Designing a minibinder for a putative acyl-CoA thioester hydrolase

A phenylalanine on a loop is the most distinctive residue of this site on the target, a putative acyl-CoA thioester hydrolase from Burkholderiales. The strands and loops around it mix hydrophobic, polar and charged side chains. The binder is a three-helix protein of 71 residues. All structures and outcomes here are computed predictions, untested by experiment.

Target sequence: MTNHDTALELTDIVFPEHANHYGTLFGGNALLLMSKAAFLAARTFAGSDVVMARCGDARFLAPVPVGSVLRLRAWVSRVGRSSLTVRVDGTAQQPGREPRPVLESLFEMVAVDGKGRPARIPGADTHRASDENTESNAKEPA

Starting binder: SLSMEELFELLKKLFDEFFERKNKSEVANGKPPYSEKDVEIVRNIILNWLKKIEKKEDAERYIELYKQLKN

Each mutant is made from the template, the best design so far, and compared with it. Mutations are always in the binder. The first template is the starting binder, which cannot be placed on the target with confidence.

1. What does K22Q/L65A do in helices 1 and 3? Result: The mutant ranks worse, and the template stays. The binder gives up a positive charge at position 22 and most of a hydrophobic side chain at 65. Neither design has a reliable placement, so contacts cannot explain the difference.

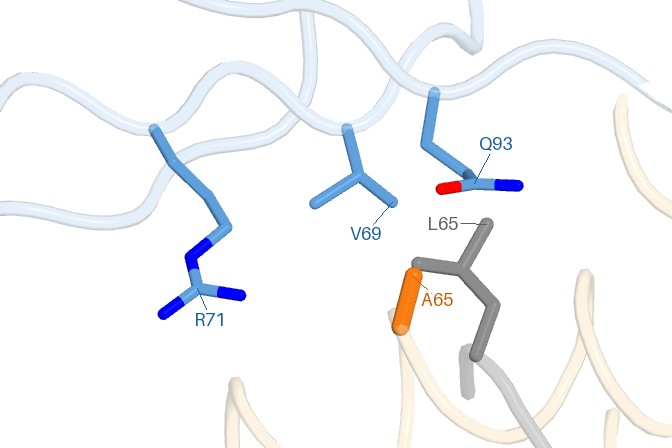
Binder mutation L65A near target V69, R71 and Q93, with the old side chain in gray, the new one in orange and target residues in blue. Dashes in these pictures mark polar contacts in a single prediction; some don't hold up in repeat predictions, and the text doesn't count them.

2. How does I46F/L65F fare in helices 2 and 3? Result: It scores below the template and is set aside. Both positions stay hydrophobic but acquire larger, rigid rings. These may be harder to accommodate, though the complex is too uncertain to show it.

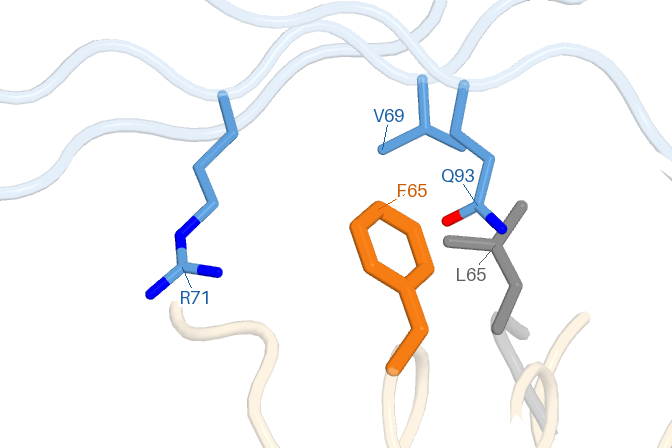
Binder mutation L65F beside target V69, R71 and Q93.

3. What follows from K22S/I45L? Result: The predicted effect is negative, so the starting binder remains the template. Serine removes the reach and charge of lysine in helix 1, while leucine shifts a branch point in helix 2. No dependable contacts are available to suggest a cause.

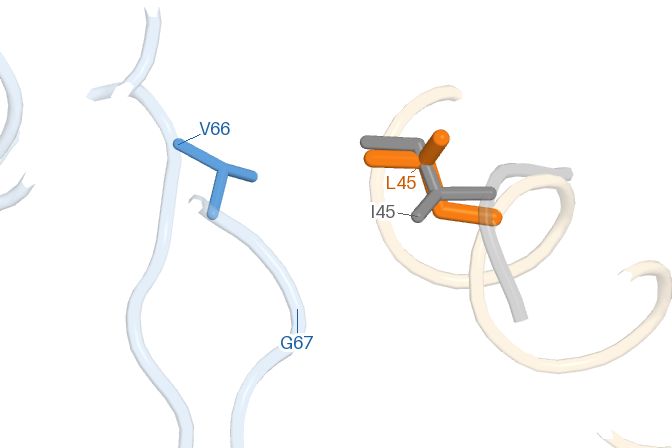
Binder mutation I45L with target V66 and G67.

4. Where does F18Y/W49S rank? Result: It ranks better and becomes the template. The binder now takes up a well-defined position. In helix 1, Y18 hydrogen bonds to target D12 and to the backbone of target I13, and also lies against that isoleucine. In helix 2, the small S49 sits against target P95. Either the added hydroxyl or the removal of a bulky tryptophan could help, and this pair does not separate them.

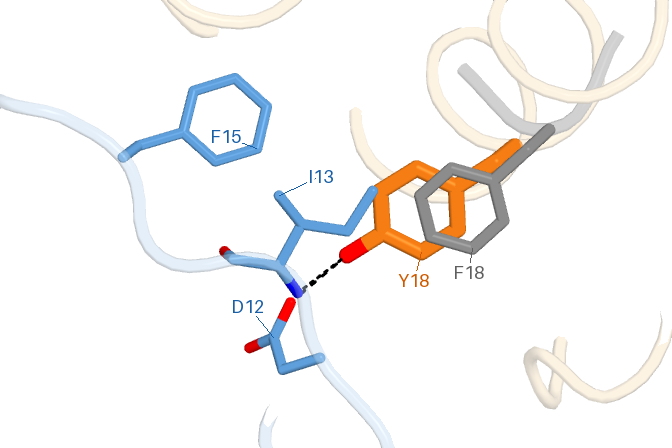
Binder mutation F18Y among target D12, I13 and F15.

5. What is the effect of I45T/L65Q? Result: The mutant scores below the template and is dropped. In the template, I45 rests on target V66, and L65 on target V69 and Q93. With both made polar, the binder's placement becomes uncertain, suggesting that at least one of these valines needs a hydrophobic partner.

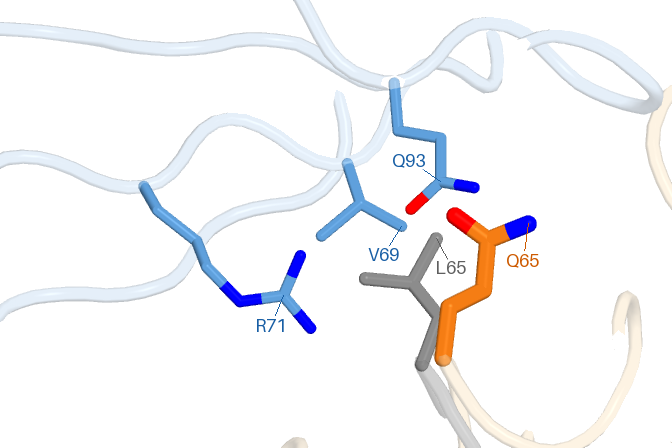
Binder mutation L65Q near target V69, R71 and Q93.

6. How does V42A/R61K compare? Result: It ranks far worse and is not kept. Binder V42, in helix 2, lies against target F15 in the template, whereas R61, in helix 3, has no consistent partner. The mutant loses its defined position. Trimming the valine beside the target's ring is the likelier cause, though it is not tested alone.

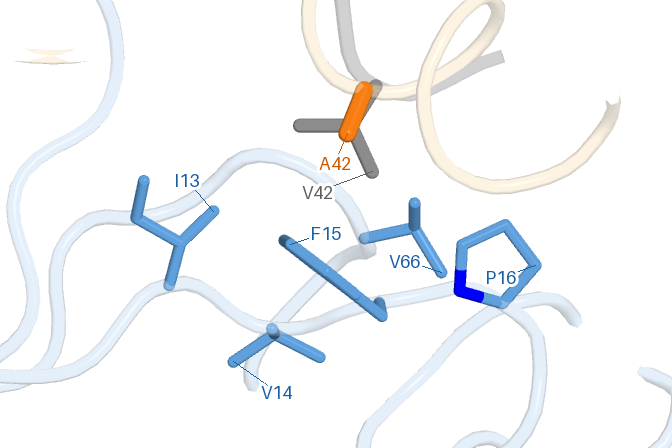
Binder mutation V42A with target I13, V14, F15, P16 and V66.

7. What happens with D16E/V42A/S49R/Y66L? Result: The predicted effect is strongly negative, and the template stands. Binder D16 has no lasting target contact, but V42 meets target F15, S49 meets target P95, and Y66 covers target I13 and V69. With three contact points altered, the binder cannot be placed reliably. V42A again accompanies a large drop, although the long, charged arginine or the other mutations may contribute.

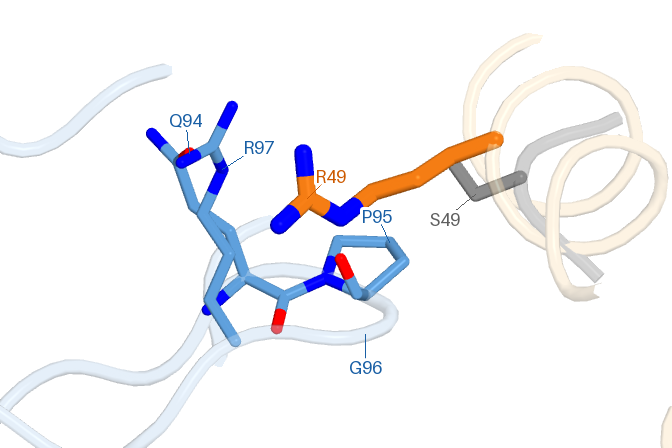
Binder mutation S49R near target Q94, P95, G96 and R97, with the mutant laid onto the template's pose.

8. What does Y18L/D38G do? Result: It ranks about the same, so the template is retained. Leucine loses the tyrosine's contacts with target D12 and I13. In helix 2, D38 touches target P16 and hydrogen bonds to the backbone of target E17, but also sits near that residue's like charge; glycine only grazes target F15 and P16. Elsewhere, binder F15 and I46 leave target I13, and I45 reaches target P95. The lost bonds may matter little, or relief of repulsion may offset them.

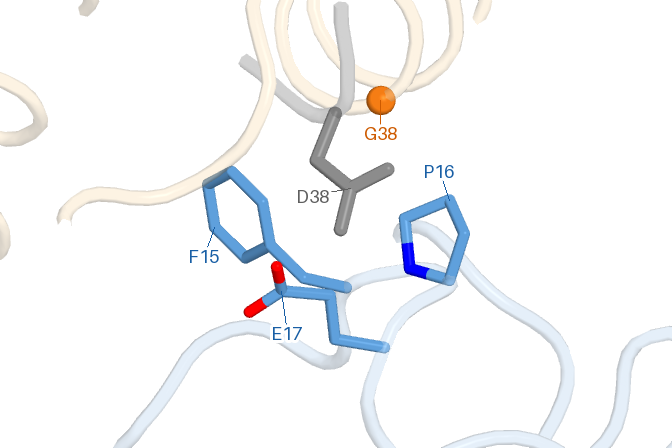
Binder mutation D38G beside target F15, P16 and E17.

9. How does I45S/L65Q fare? Result: This pair ranks worse and is discarded. Polar side chains replace those covering target V66, V69 and Q93, and the modelled complex becomes unreliable. The outcome echoes mutant 5, but because both contain L65Q, neither shows how much position 45 matters by itself.

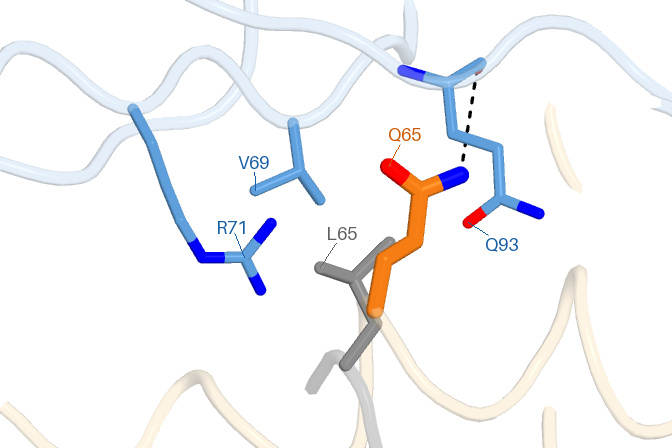
Binder mutation L65Q with target V69, R71 and Q93.

10. What comes of I46Q/Y62H? Result: The predicted effect is roughly neutral, and neither mutation is carried forward. Position 46 trades hydrophobic contact with target I13 for a hydrogen bond to the backbone of target G67, perhaps an even exchange. Histidine at 62 lies on target P95 as tyrosine does. Binder E26 also comes close to target E17, another acid.

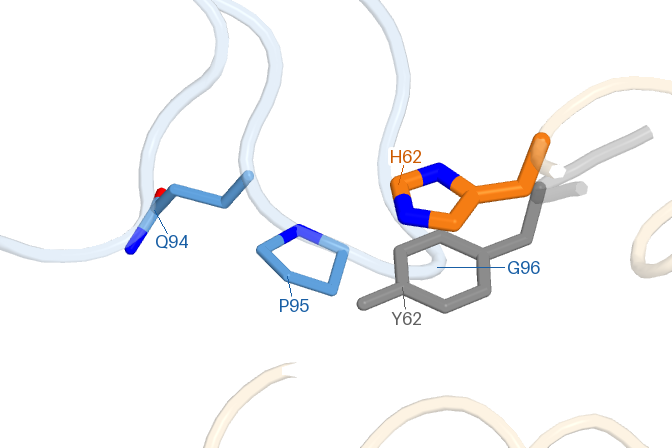
Binder mutation Y62H near target Q94, P95 and G96.

11. Where does E26R/L50F stand? Result: It scores above the template and replaces it. Neither original residue holds a regular target contact. Now R26, in helix 1, forms a salt bridge with target E17, and F50, in helix 2, brushes target P95. Binder I53 gains contact with target P95 and Y62 with target Q94, while D38 loses its backbone hydrogen bond. Charge pairing and fuller coverage of the proline's loop are both plausible reasons for the gain.

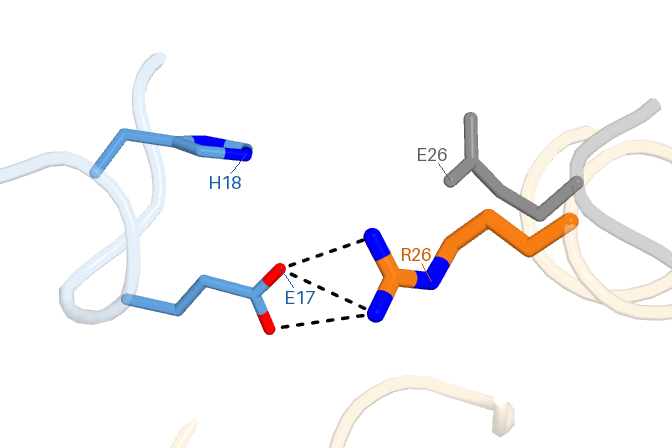
Binder mutation E26R beside target E17 and H18.

12. What is the effect of S49W/Y62R? Result: The mutant ranks worse and is left behind. Tryptophan touches target G96 as well as P95. Arginine gives up the tyrosine's packing against target Q94 and P95 for a salt bridge with target E98 and a hydrogen bond to the backbone of target R97. Meanwhile, binder I53 loses target P95, and Y66 loses target I13. The new polar contacts apparently do not make up for the disturbed packing.

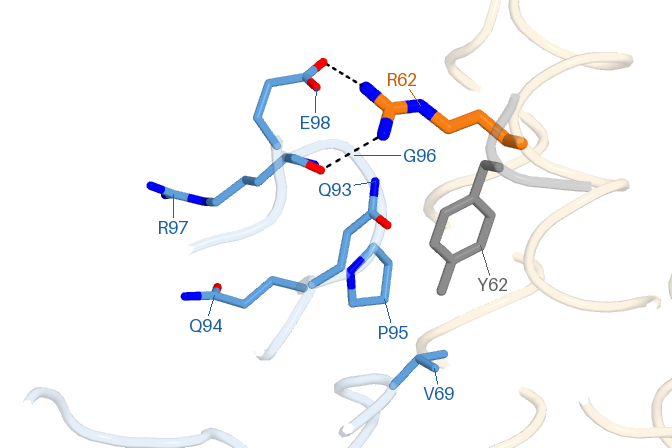
Binder mutation Y62R with target V69 and the stretch from Q93 to E98.

13. How does Y62F/Y66M compare? Result: The predicted effect is positive, and both helix 3 mutations enter the template. F62 keeps the contacts with target Q94 and P95 and adds target V69. M66 only skims target I13 and V69, where tyrosine makes fuller contact, and binder V42 loses target P16. Less polar side chains may suit this hydrophobic patch, but the contacts alone do not explain the gain.

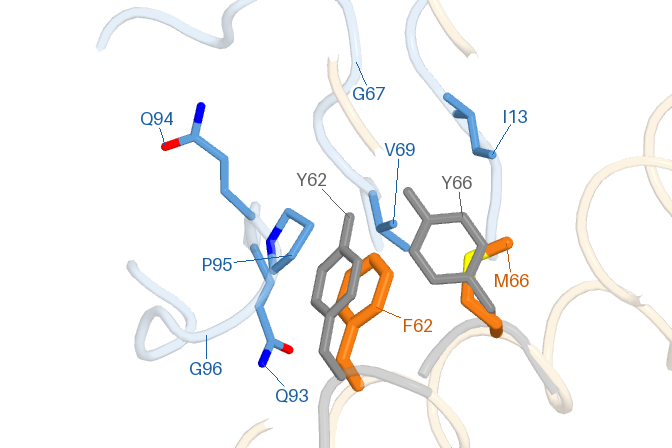
Binder mutations Y62F/Y66M among target I13, G67, V69, Q94 and P95.

14. What happens with F62W/L69A? Result: It scores below the template, which is kept. Tryptophan adds target Q93 to the contacts at position 62, and M66 settles against target I13. Near the end of helix 3, however, L69 spans target T11, D12 and I13, whereas alanine hardly reaches T11. Uncovering this strand may be the cost, though the larger ring could also be unfavorable.

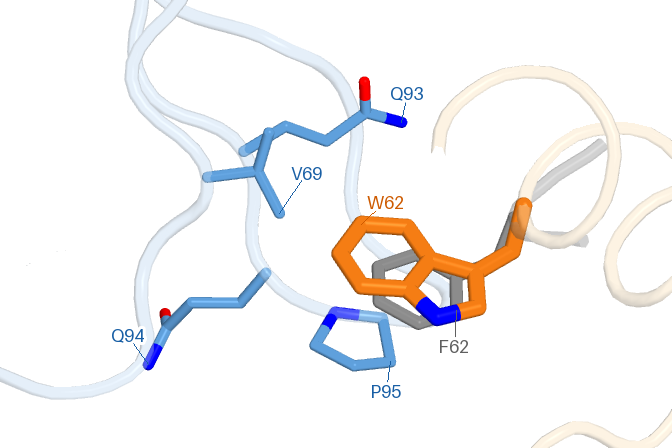
Binder mutation F62W near target V69, Q93, Q94 and P95.

15. What does K12E/F19V/K56L/Q68K do? Result: It ranks better, and all four mutations are carried forward. Positions 12 and 56 have no persistent target contact before or after. In helix 1, V19 gives up the phenylalanine's contact with target F15. In helix 3, Q68's hydrogen bond to target R71 gives way to K68 lying along target T11 and R71, despite the arginine's like charge. These contacts offer no clear explanation; effects within the binder may contribute.

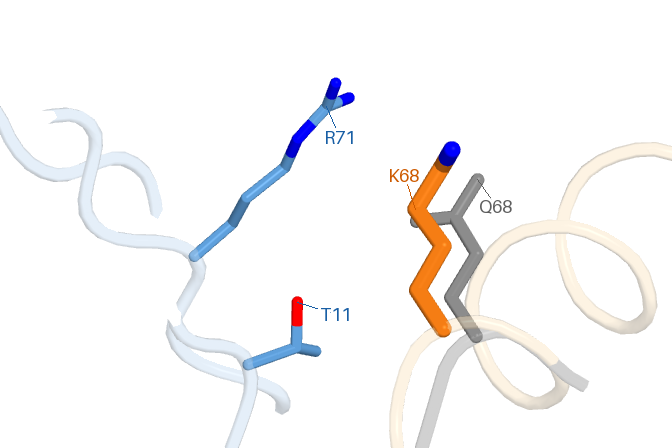
Binder mutation Q68K beside target T11 and R71.

16. How does Y18F/R26W/Y34F/F62W fare? Result: It scores far below the template and is rejected. Position 18 keeps its packing but loses both hydrogen bonds, and position 26 loses its salt bridge to target E17. In a binder loop, Y34 touches target F15, E17 and H18, while F34 retains only the first. W62 adds target Q93, binder F15 meets target F15, and F50 leaves target P95. Weaker engagement of target E17 and H18 is a plausible cause, but no mutation is isolated.

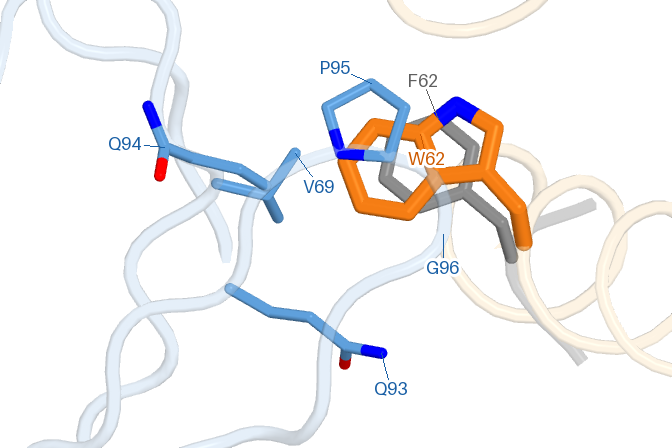
Binder mutation F62W with target V69, Q93, Q94, P95 and G96.

17. What follows from R61N/F62Y? Result: The mutant scores about level with the template and is not adopted. Asparagine loses a glancing contact with target E98. Tyrosine meets target V69, Q94 and P95 just as phenylalanine does, and binder L65 gains target R71. Position 62 seems to accept either ring, so removing its hydroxyl may not explain mutant 13.

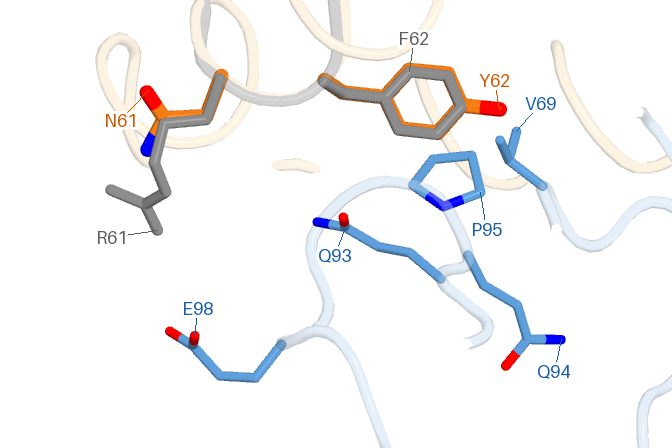
Binder mutations R61N/F62Y near target V69, Q93, Q94, P95 and E98.

18. Where does Y18F/N71Q rank? Result: Its rank is essentially unchanged, and the template stays. F18 still lies against target I13 and F15, without the tyrosine's hydrogen bonds. The binder's last residue keeps light contact with target L10 and T11 but loses E9. The hydroxyl at 18 appears dispensable here, which points tentatively to W49S for the gain in mutant 4, and to mutations other than Y18F for the drop in mutant 16.

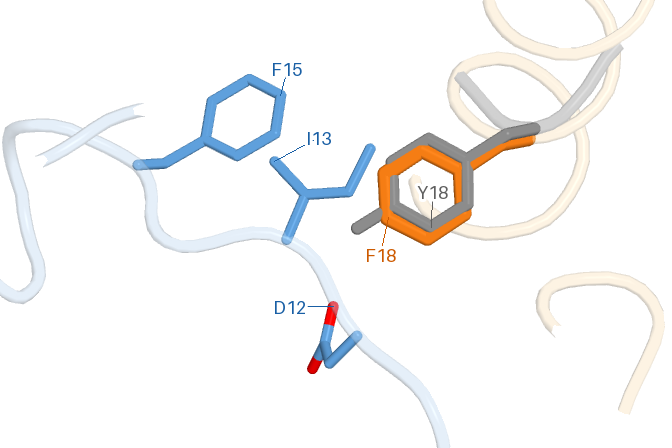
Binder mutation Y18F among target D12, I13 and F15.

The best design overall is mutant 15. It carries K12E/F18Y/F19V/E26R/W49S/L50F/K56L/Y62F/Y66M/Q68K, ranks far better than the starting binder and has a confidently predicted interface.

Final binder: SLSMEELFELLEKLFDEYVERKNKSRVANGKPPYSEKDVEIVRNIILNSFKKIEKLEDAERFIELMKKLKN

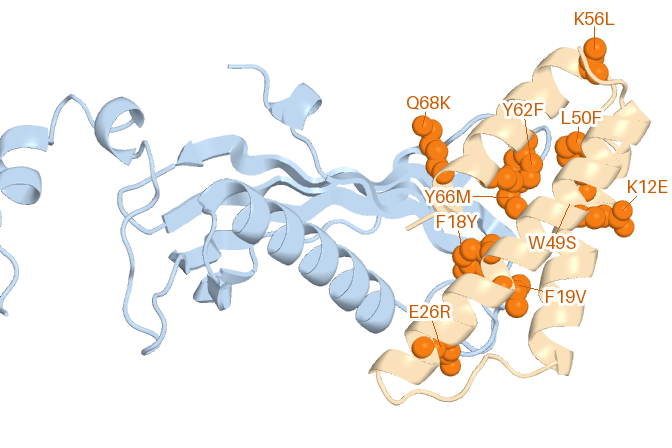
The whole final complex, with the target in pale blue, the binder in pale orange and side chains that differ from the start as orange spheres.

What does this target want from a binder? The predictions favor broad hydrophobic coverage supported by matched charges, although every mutant combines mutations, so preferences at single positions remain inferences. At the target loop from F15 to H18, they favor binder V42 against the phenylalanine and proline, Y34 along the loop, and a positive residue at 26 opposite target E17. Binder K22 supplies another salt bridge, to target D12.

On the target's strands, the predictions favor aliphatic side chains: binder L69 across target T11 to I13, and L65 on target V69 and Q93, with I45 on the nearby loop residue V66 of the target. Binder F15, Y18 and I46 surround target I13, though 18 and 46 tolerate substitution. Around target P95, the favored arrangement is a small residue at binder position 49, hydrophobic F50 and I53, and phenylalanine or tyrosine at 62.

The predictions argue against alanine at binder position 42 or 69, polar residues at 45 and 65 together, tryptophan or arginine at 49 or 62, and giving up the contacts of R26 and Y34 together. An added contact is no guarantee of a better rank, especially when packing is lost elsewhere.